A binder for this site on the DUF4325 domain-containing protein of Fusobacterium faced a mixed chemical problem: covering hydrophobic side chains on helices and strands while accommodating the charges and polar loops beside them. All structures and binding effects described here were predictions from scored computer models of the interface, not measurements.

Target sequence: MLKIILIYLSLLQKEQLKKFFDEYTSDDFVFNKTKITVHLAKDYLGHDFVSRSLAKRILMNVEKFKIIVLDFENIDNIGQGFADEVFRVFKNKNPDITIVPVNMNEEIEFMINRAMKN

Starting nanobody: QVQLVESGGGMVQPGGSLRLSCAASGFYIGFYAMSWVRRAPGKGPEWVSTINQFIGEPSYAESVEGRFTISRDNAKNTLYLQMNSLKPEDTALYYCAKHHYGRGGEYKPYWGQGTQVTVSS

Here is the predicted structure of the unmutated complex.
Amino acid sequence: MLKIILIYLSLLQKEQLKKFFDEYTSDDFVFNKTKITVHLAKDYLGHDFVSRSLAKRILMNVEKFKIIVLDFENIDNIGQGFADEVFRVFKNKNPDITIVPVNMNEEIEFMINRAMKN
Amino acid sequence: QVQLVESGGGMVQPGGSLRLSCAASGFYIGFYAMSWVRRAPGKGPEWVSTINQFIGEPSYAESVEGRFTISRDNAKNTLYLQMNSLKPEDTALYYCAKHHYGRGGEYKPYWGQGTQVTVSS
């Protein structure tokens, strides 16, 4: 009974909230000149995203941008060194640069959150 | 486990001010668009404000523009809503919302229990 009521209420609120989000959170205000998206699987085909060395190479190519979107589509795992270099070390050196991960699975998001807490 | 805990609501006279807080845990708020949504008695949910994950750019519903200010403190993992010049029409339960898309494209937002704001003489 209660579970069915909660599911029904969630669906109604979810659709209304999605509509509001889609209408008011478009990328229209993001400057194309200051933002870059790195499609990790496509742009670095064959790499395993484990090492600090690879992380440094990726970041060196894009450090001139203010917003770096890292797309983890088709990546199953990342290494602790990779996560630490991107989300702690580089971020600490470059506090004015925003790094936004997208298309994370649960394991990748866990690793990133872990790296940021150190 | 994603958790959002809203606070700072209360009873206030018209023209007054309140500051709402939303303490987030289980995720980093800097990676997600975050919103305030409110629900008045007997009405459906109404979007209030959103702050994006890129440059922290805010947007507002017309009914609150100029009176409310959304902000966040990424270091404290906390979202805020400063509400000024409050009107009786602002009386509602206010929710903090995290926007989330799964890899299959399924939209799955998270929100807390809400904090009550009551504006009356």

Residues were numbered sequentially along each chain, not by an antibody scheme. Every mutation was made in the nanobody, and each mutant was compared with the parent, the best design up to that point.

The first mutant combined G26->L and Y32->N in CDR1. G26 had grazed target N113, and Y32 had hydrogen-bonded to target E109. The mutant underperformed in silico and could not be placed reliably. Asparagine may have been too short to reach the glutamate.

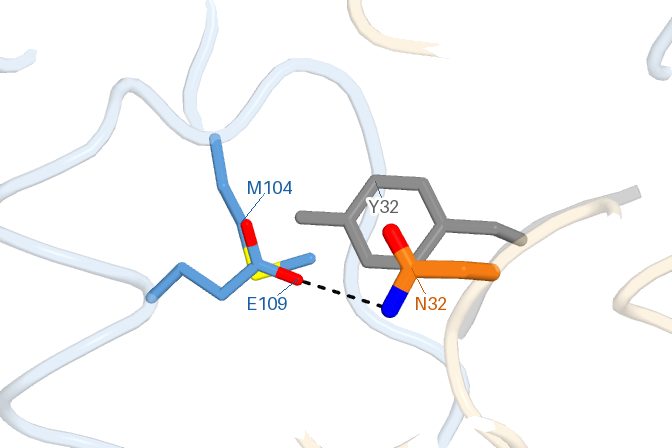
Y32->N is shown near target M104 and E109, with the old side chain gray, the new one orange and target residues blue. The close-ups each come from a single predicted structure, whose polar contacts are dashed; some don't hold up in repeat predictions, and the text doesn't count them.

F31->K replaced a CDR1 ring lying against target F87, P101, I112 and M116, while P109->L altered a CDR3 contact with target K14 and L17. The pair was computed to be strongly unfavorable. No dependable pose emerged, but burying a lysine's charge in that hydrophobic patch would probably have been costly.

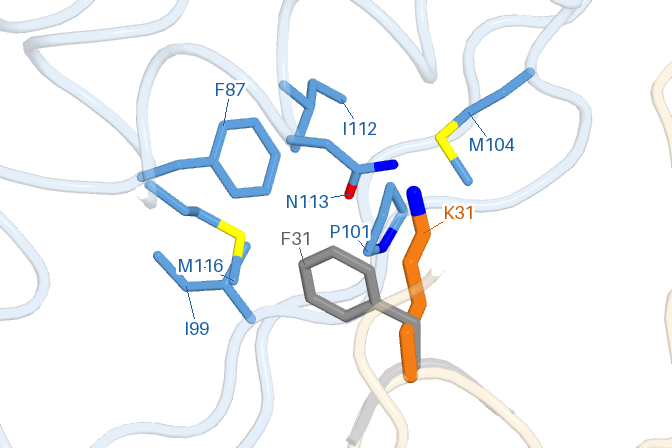
F31->K is overlaid on the parent's pose beside target F87, P101, I112 and M116.

E57->R changed a CDR2 residue that brushed target F29, and R103->Q changed a CDR3 residue hydrogen-bonded to the backbone of target F72, I75 and N103. This mutant was superior by the score and became the parent. Q103 kept those bonds and rested against target E73, while Y32 gained contact with target M104. The backbone site apparently did not require a positive charge.

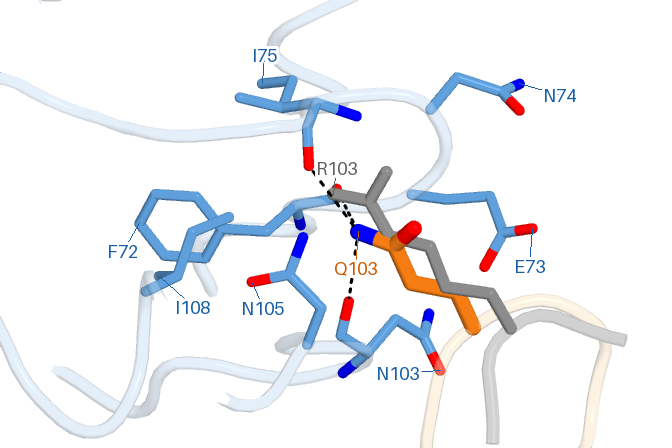
R103->Q is shown among target F72, E73, I75 and N103.

In CDR3, Y107->E removed a ring from target L17 and K18, and P109->I replaced a proline that now lacked a steady contact. The mutant was inferior by the score. Neither new side chain engaged the target consistently, suggesting that nothing made up for the tyrosine's packing.

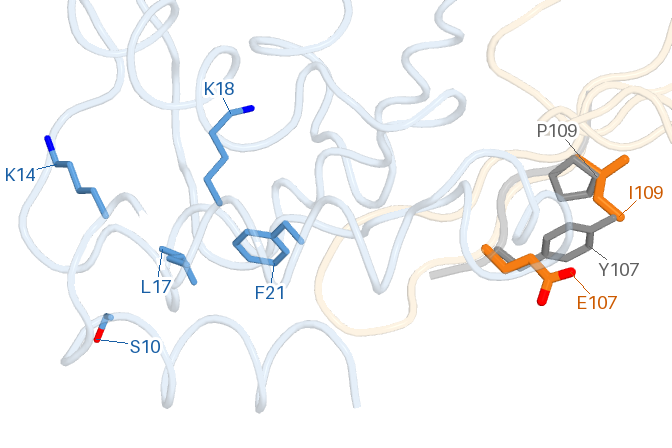
Y107->E and P109->I appear with target K14, L17, K18 and F21.

A33->D put a carboxylate where CDR1 met target T25, and Q103->R returned arginine to the backbone site. The mutant underperformed badly in silico. R103 retained the hydrogen bonds, but D33 lay against target F21, and binder K98 lost its salt bridge to target E109. Stripping water from aspartate beside a phenyl ring was one plausible penalty.

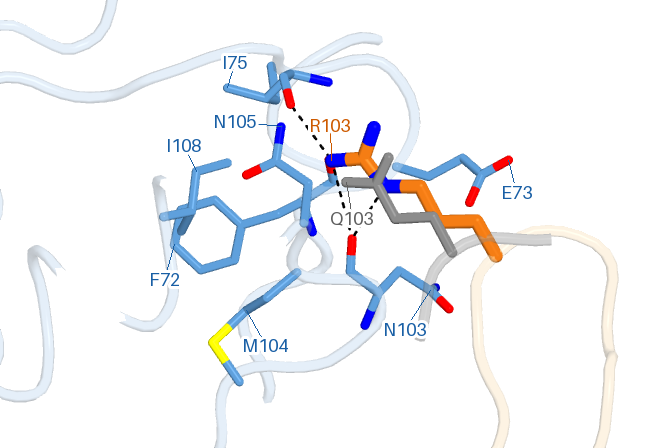
Q103->R is drawn beside target F72, I75 and N103.

Y101->F deleted the hydroxyl of a CDR3 tyrosine that touched target K18 and hydrogen-bonded to target D22; Y107->D replaced the ring on target L17 and K18. Together they were computed to be unfavorable. The pose shifted, leaving F101 against target L17, F20 and F21, and D107 against target L17. The new hydrophobic contacts seemingly did not repay the lost bond and packing.

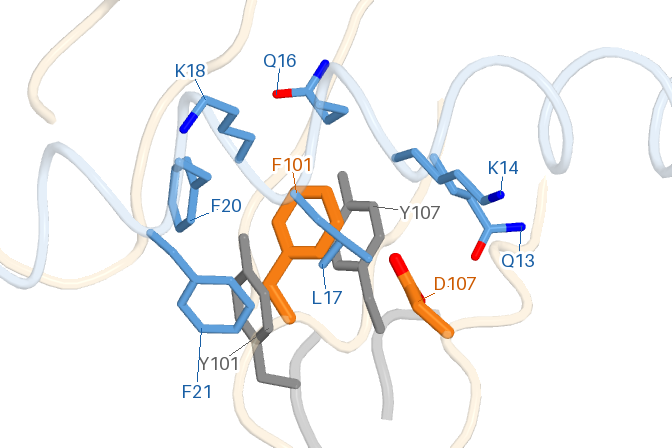
Y101->F and Y107->D are shown with target L17, K18, F20 and F21.

Y28->M exchanged the CDR1 ring on target M116 for a flexible chain, and Y107->S shortened the residue on target L17 and K18. The mutant was far inferior by the score. Its placement was uncertain, so the loss of broad aromatic surfaces remained only a likely cause.

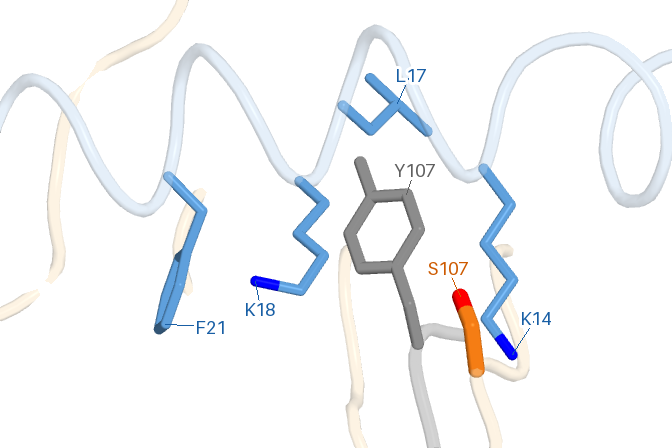
Y107->S appears beside target K14, L17, K18 and F21.

Y32->W enlarged the residue that touched target M104 and bonded to target E109, while Y107->I offered target L17 and K18 a branched aliphatic group. This combination underperformed in silico. In a shifted pose, W32 touched both of its neighbors without the hydrogen bond, and I107 made no lasting contact. Hydrophobicity alone seemed a poor substitute for tyrosine's shape and hydroxyl.

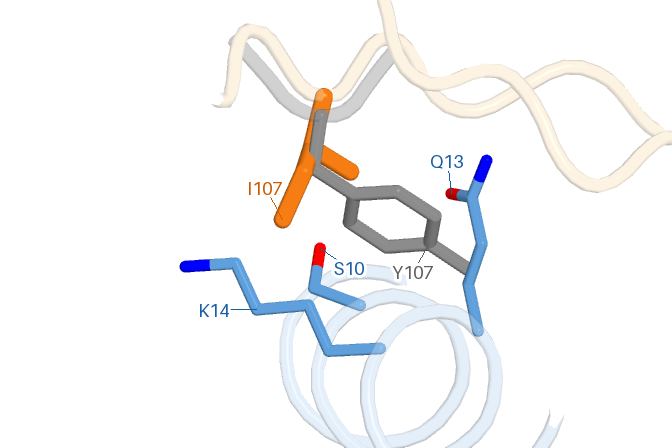
Y107->I is shown near target S10, Q13 and K14, with the parent overlaid on the mutant's pose.

S35->Y added bulk where CDR1 skimmed target F21, and Y101->N shortened the partner of target K18 and D22. The change was computed to be unfavorable. Y35 reached target F21 and T25, but N101 lay loosely near target residues 101 to 104, and framework residues V37 and W47 lost target F21. The added ring may simply have displaced existing contacts.

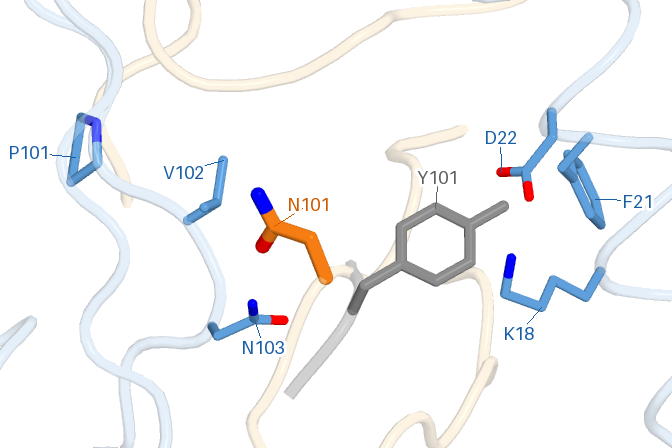
Y101->N is drawn with target K18, D22, P101 and N103.

G30->Q added a side chain at a CDR1 position with no stable contact, and I55->D introduced a charge where CDR2 grazed target I67. The mutant outperformed the parent in silico by a wide margin, and both mutations were carried forward. Q30 only brushed target M116, and D55 target I67, so the contacts did not explain the gain. A polar residue may have suited the lightly engaged position 55.

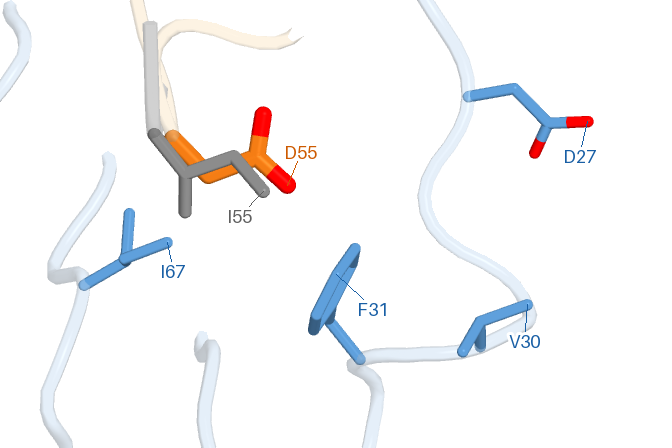
I55->D is shown near target D27, V30, F31 and I67.

T50->F and D55->Y placed rings at CDR2 positions that had lightly touched target T25 and I67, respectively. The result was inferior by the score. Yet F50 met target F20 and E23, while Y55 lay against target F31 and I67 and hydrogen-bonded to target T34 and the backbone of target F31. The added contacts left the decline unexplained.

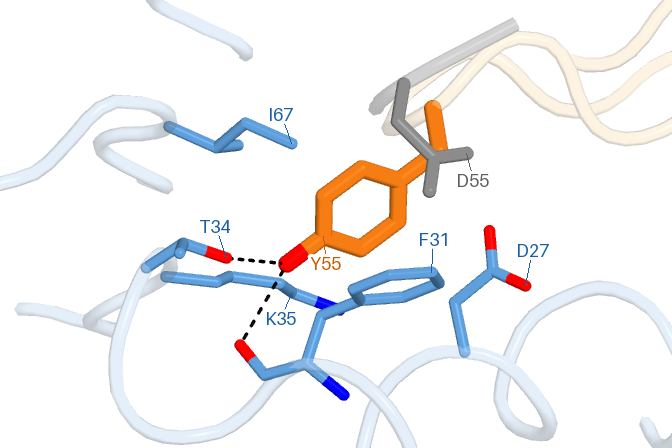
D55->Y appears with target F31, T34 and I67.

R57->V replaced a residue at the edge of target F31, and Q103->K replaced the glutamine that bonded to the target backbone and touched target E73 and N105. The pair was computed to be highly unfavorable, with no trustworthy pose. Lysine, which donates hydrogen bonds but cannot accept them, perhaps could not reproduce the amide's bonding geometry.

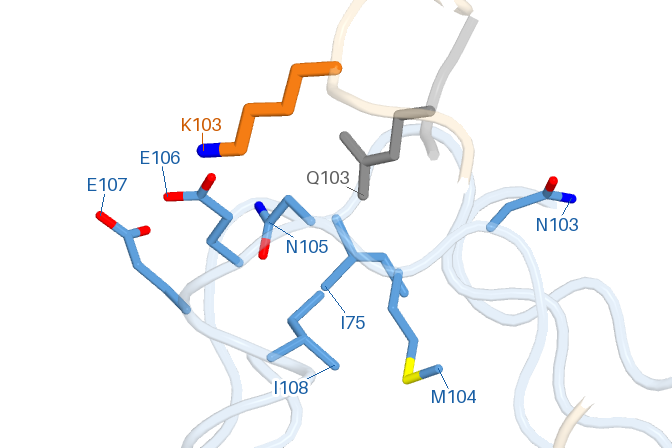
Q103->K is overlaid on the parent's pose near target I75, N103 and N105.

D55->I restored isoleucine beside target I67, and G102->I enlarged a CDR3 glycine that skimmed target E73, N103 and M104. The mutant underperformed heavily in silico. Both isoleucines made only glancing contacts, which offered little explanation. Losing aspartate's polarity or glycine's backbone freedom could have been responsible.

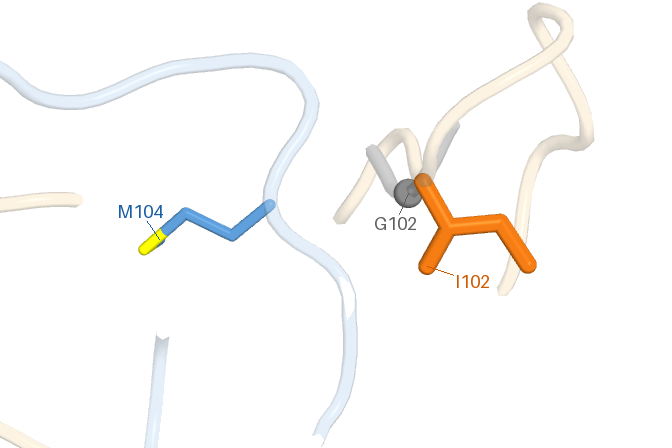
G102->I is shown beside target M104.

F31->Y added a hydroxyl to the ring on target F87, P101, I112 and M116, while F54->E put a charge where CDR2 covered target I67, V69 and V100. The mutant was markedly inferior by the score and gave no reliable complex. Both mutations brought polar groups to nonpolar surfaces, probably without partners to replace water.

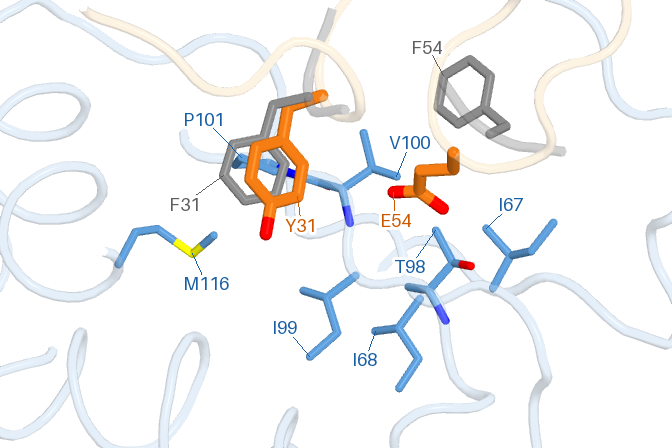
F31->Y and F54->E are overlaid on the parent's pose near target I67, V100, P101 and M116.

Y101->Q altered the hydrogen-bond partner of target D22, and Q103->R altered that of the target's loop backbone. The combination was computed to be very unfavorable. Q101 held no steady contact; R103 kept the backbone bonds but lost target E73, which also lost its bond to the backbone of binder G104. Both mutations may have loosened the seating of CDR3.

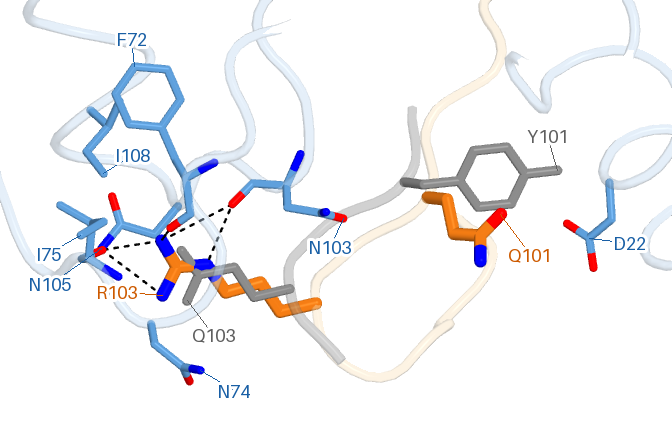
Q103->R and Y101->Q appear with target D22, F72, I75 and N103.

G26->N replaced the glycine grazing target N113, and Y110->K replaced a CDR3 tyrosine with no persistent contact. This mutant outperformed the parent in silico and took its place. The N26 backbone hydrogen-bonded to target N113, binder P45 gained target Q13, and binder H100 gained target E109, although K110 remained unengaged. A subtle adjustment of the loops was a possible cause.

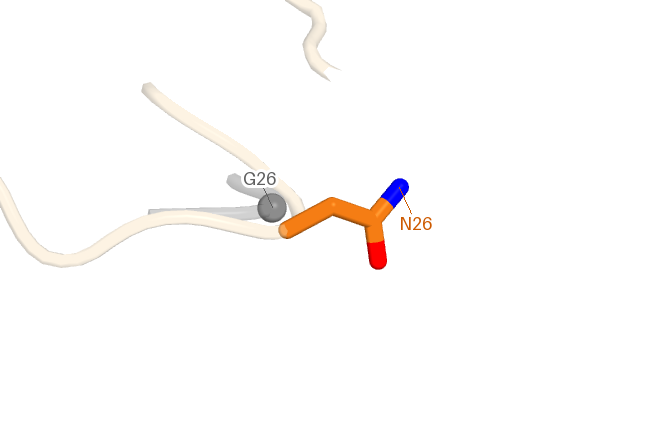
G26->N is shown with no target residue close enough to be drawn.

Y28->F removed the hydroxyl from a ring on target N113 and M116, and Y101->Q replaced the tyrosine engaging target K18, F21 and D22. The mutant was far inferior by the score. The pose moved, F28 lost target M116, and Q101 turned to target V102, N103 and M104. Y101 had plausibly helped hold CDR3 against the helix.

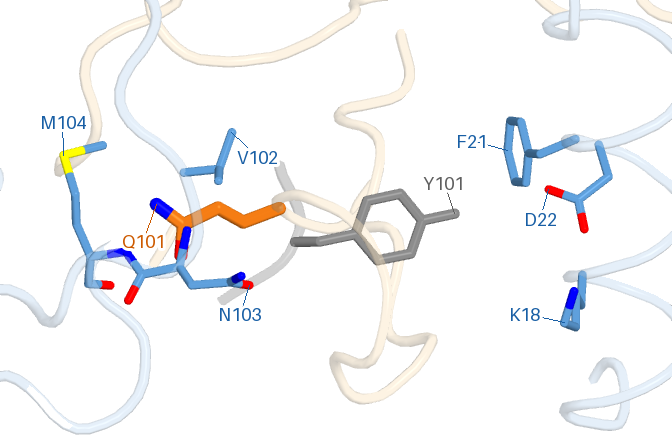
Y101->Q is drawn with target K18, F21, D22 and M104.

Y28->N shortened the residue on target N113 and M116, and Q103->R lengthened the one at the backbone site. The mutant underperformed sharply in silico. In a shifted pose, N28 bonded to target N113 but left target M116, N26 lost its bond, and R103 again lacked contact with target E73. The new hydrogen bond apparently could not offset these losses.

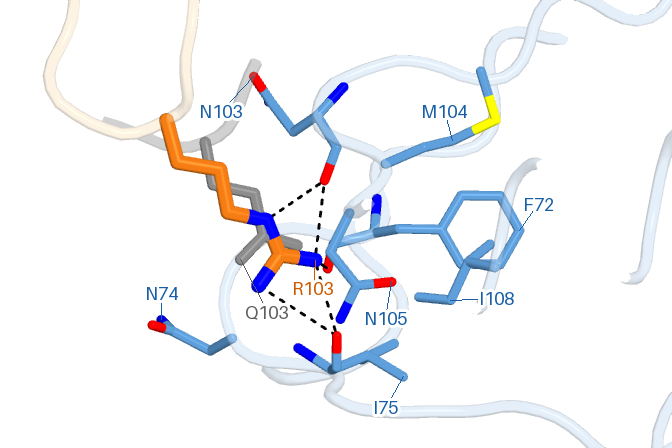
Q103->R is shown near target F72, I75, N103 and N105.

The best design overall carried G26->N, G30->Q, I55->D, E57->R, R103->Q and Y110->K. It was far superior to the start by the score, and its interface was predicted with confidence.

Final nanobody: QVQLVESGGGMVQPGGSLRLSCAASNFYIQFYAMSWVRRAPGKGPEWVSTINQFDGRPSYAESVEGRFTISRDNAKNTLYLQMNSLKPEDTALYYCAKHHYGQGGEYKPKWGQGTQVTVSS

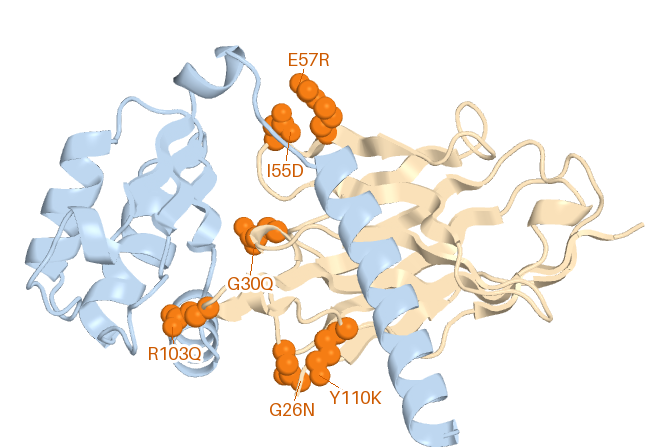
The final complex is shown with the target pale blue, the binder pale orange and side chains that differ from the start as orange spheres.

Because mutations came in pairs, each positional preference remained an inference. The predictions favored phenylalanine at binder positions 31 and 54 to cover the hydrophobic patches around target I112 and V69. They favored tyrosine at 28 and 107 for broad packing, and at 32 and 101 for packing combined with hydrogen bonds to target E109 and D22. Binder W47 and H99 supplied further helix contacts and K98 a salt bridge, though none was varied.

At the target's loop backbone, the predictions favored neutral glutamine at binder position 103 over arginine or lysine, with glycine retained at 102. Polar N26, Q30 and D55 suited the periphery. The changes to avoid were charges against nonpolar surfaces, replacement of the contacting tyrosines, and bulky additions at 35, 50 or 55, even when these created new contacts.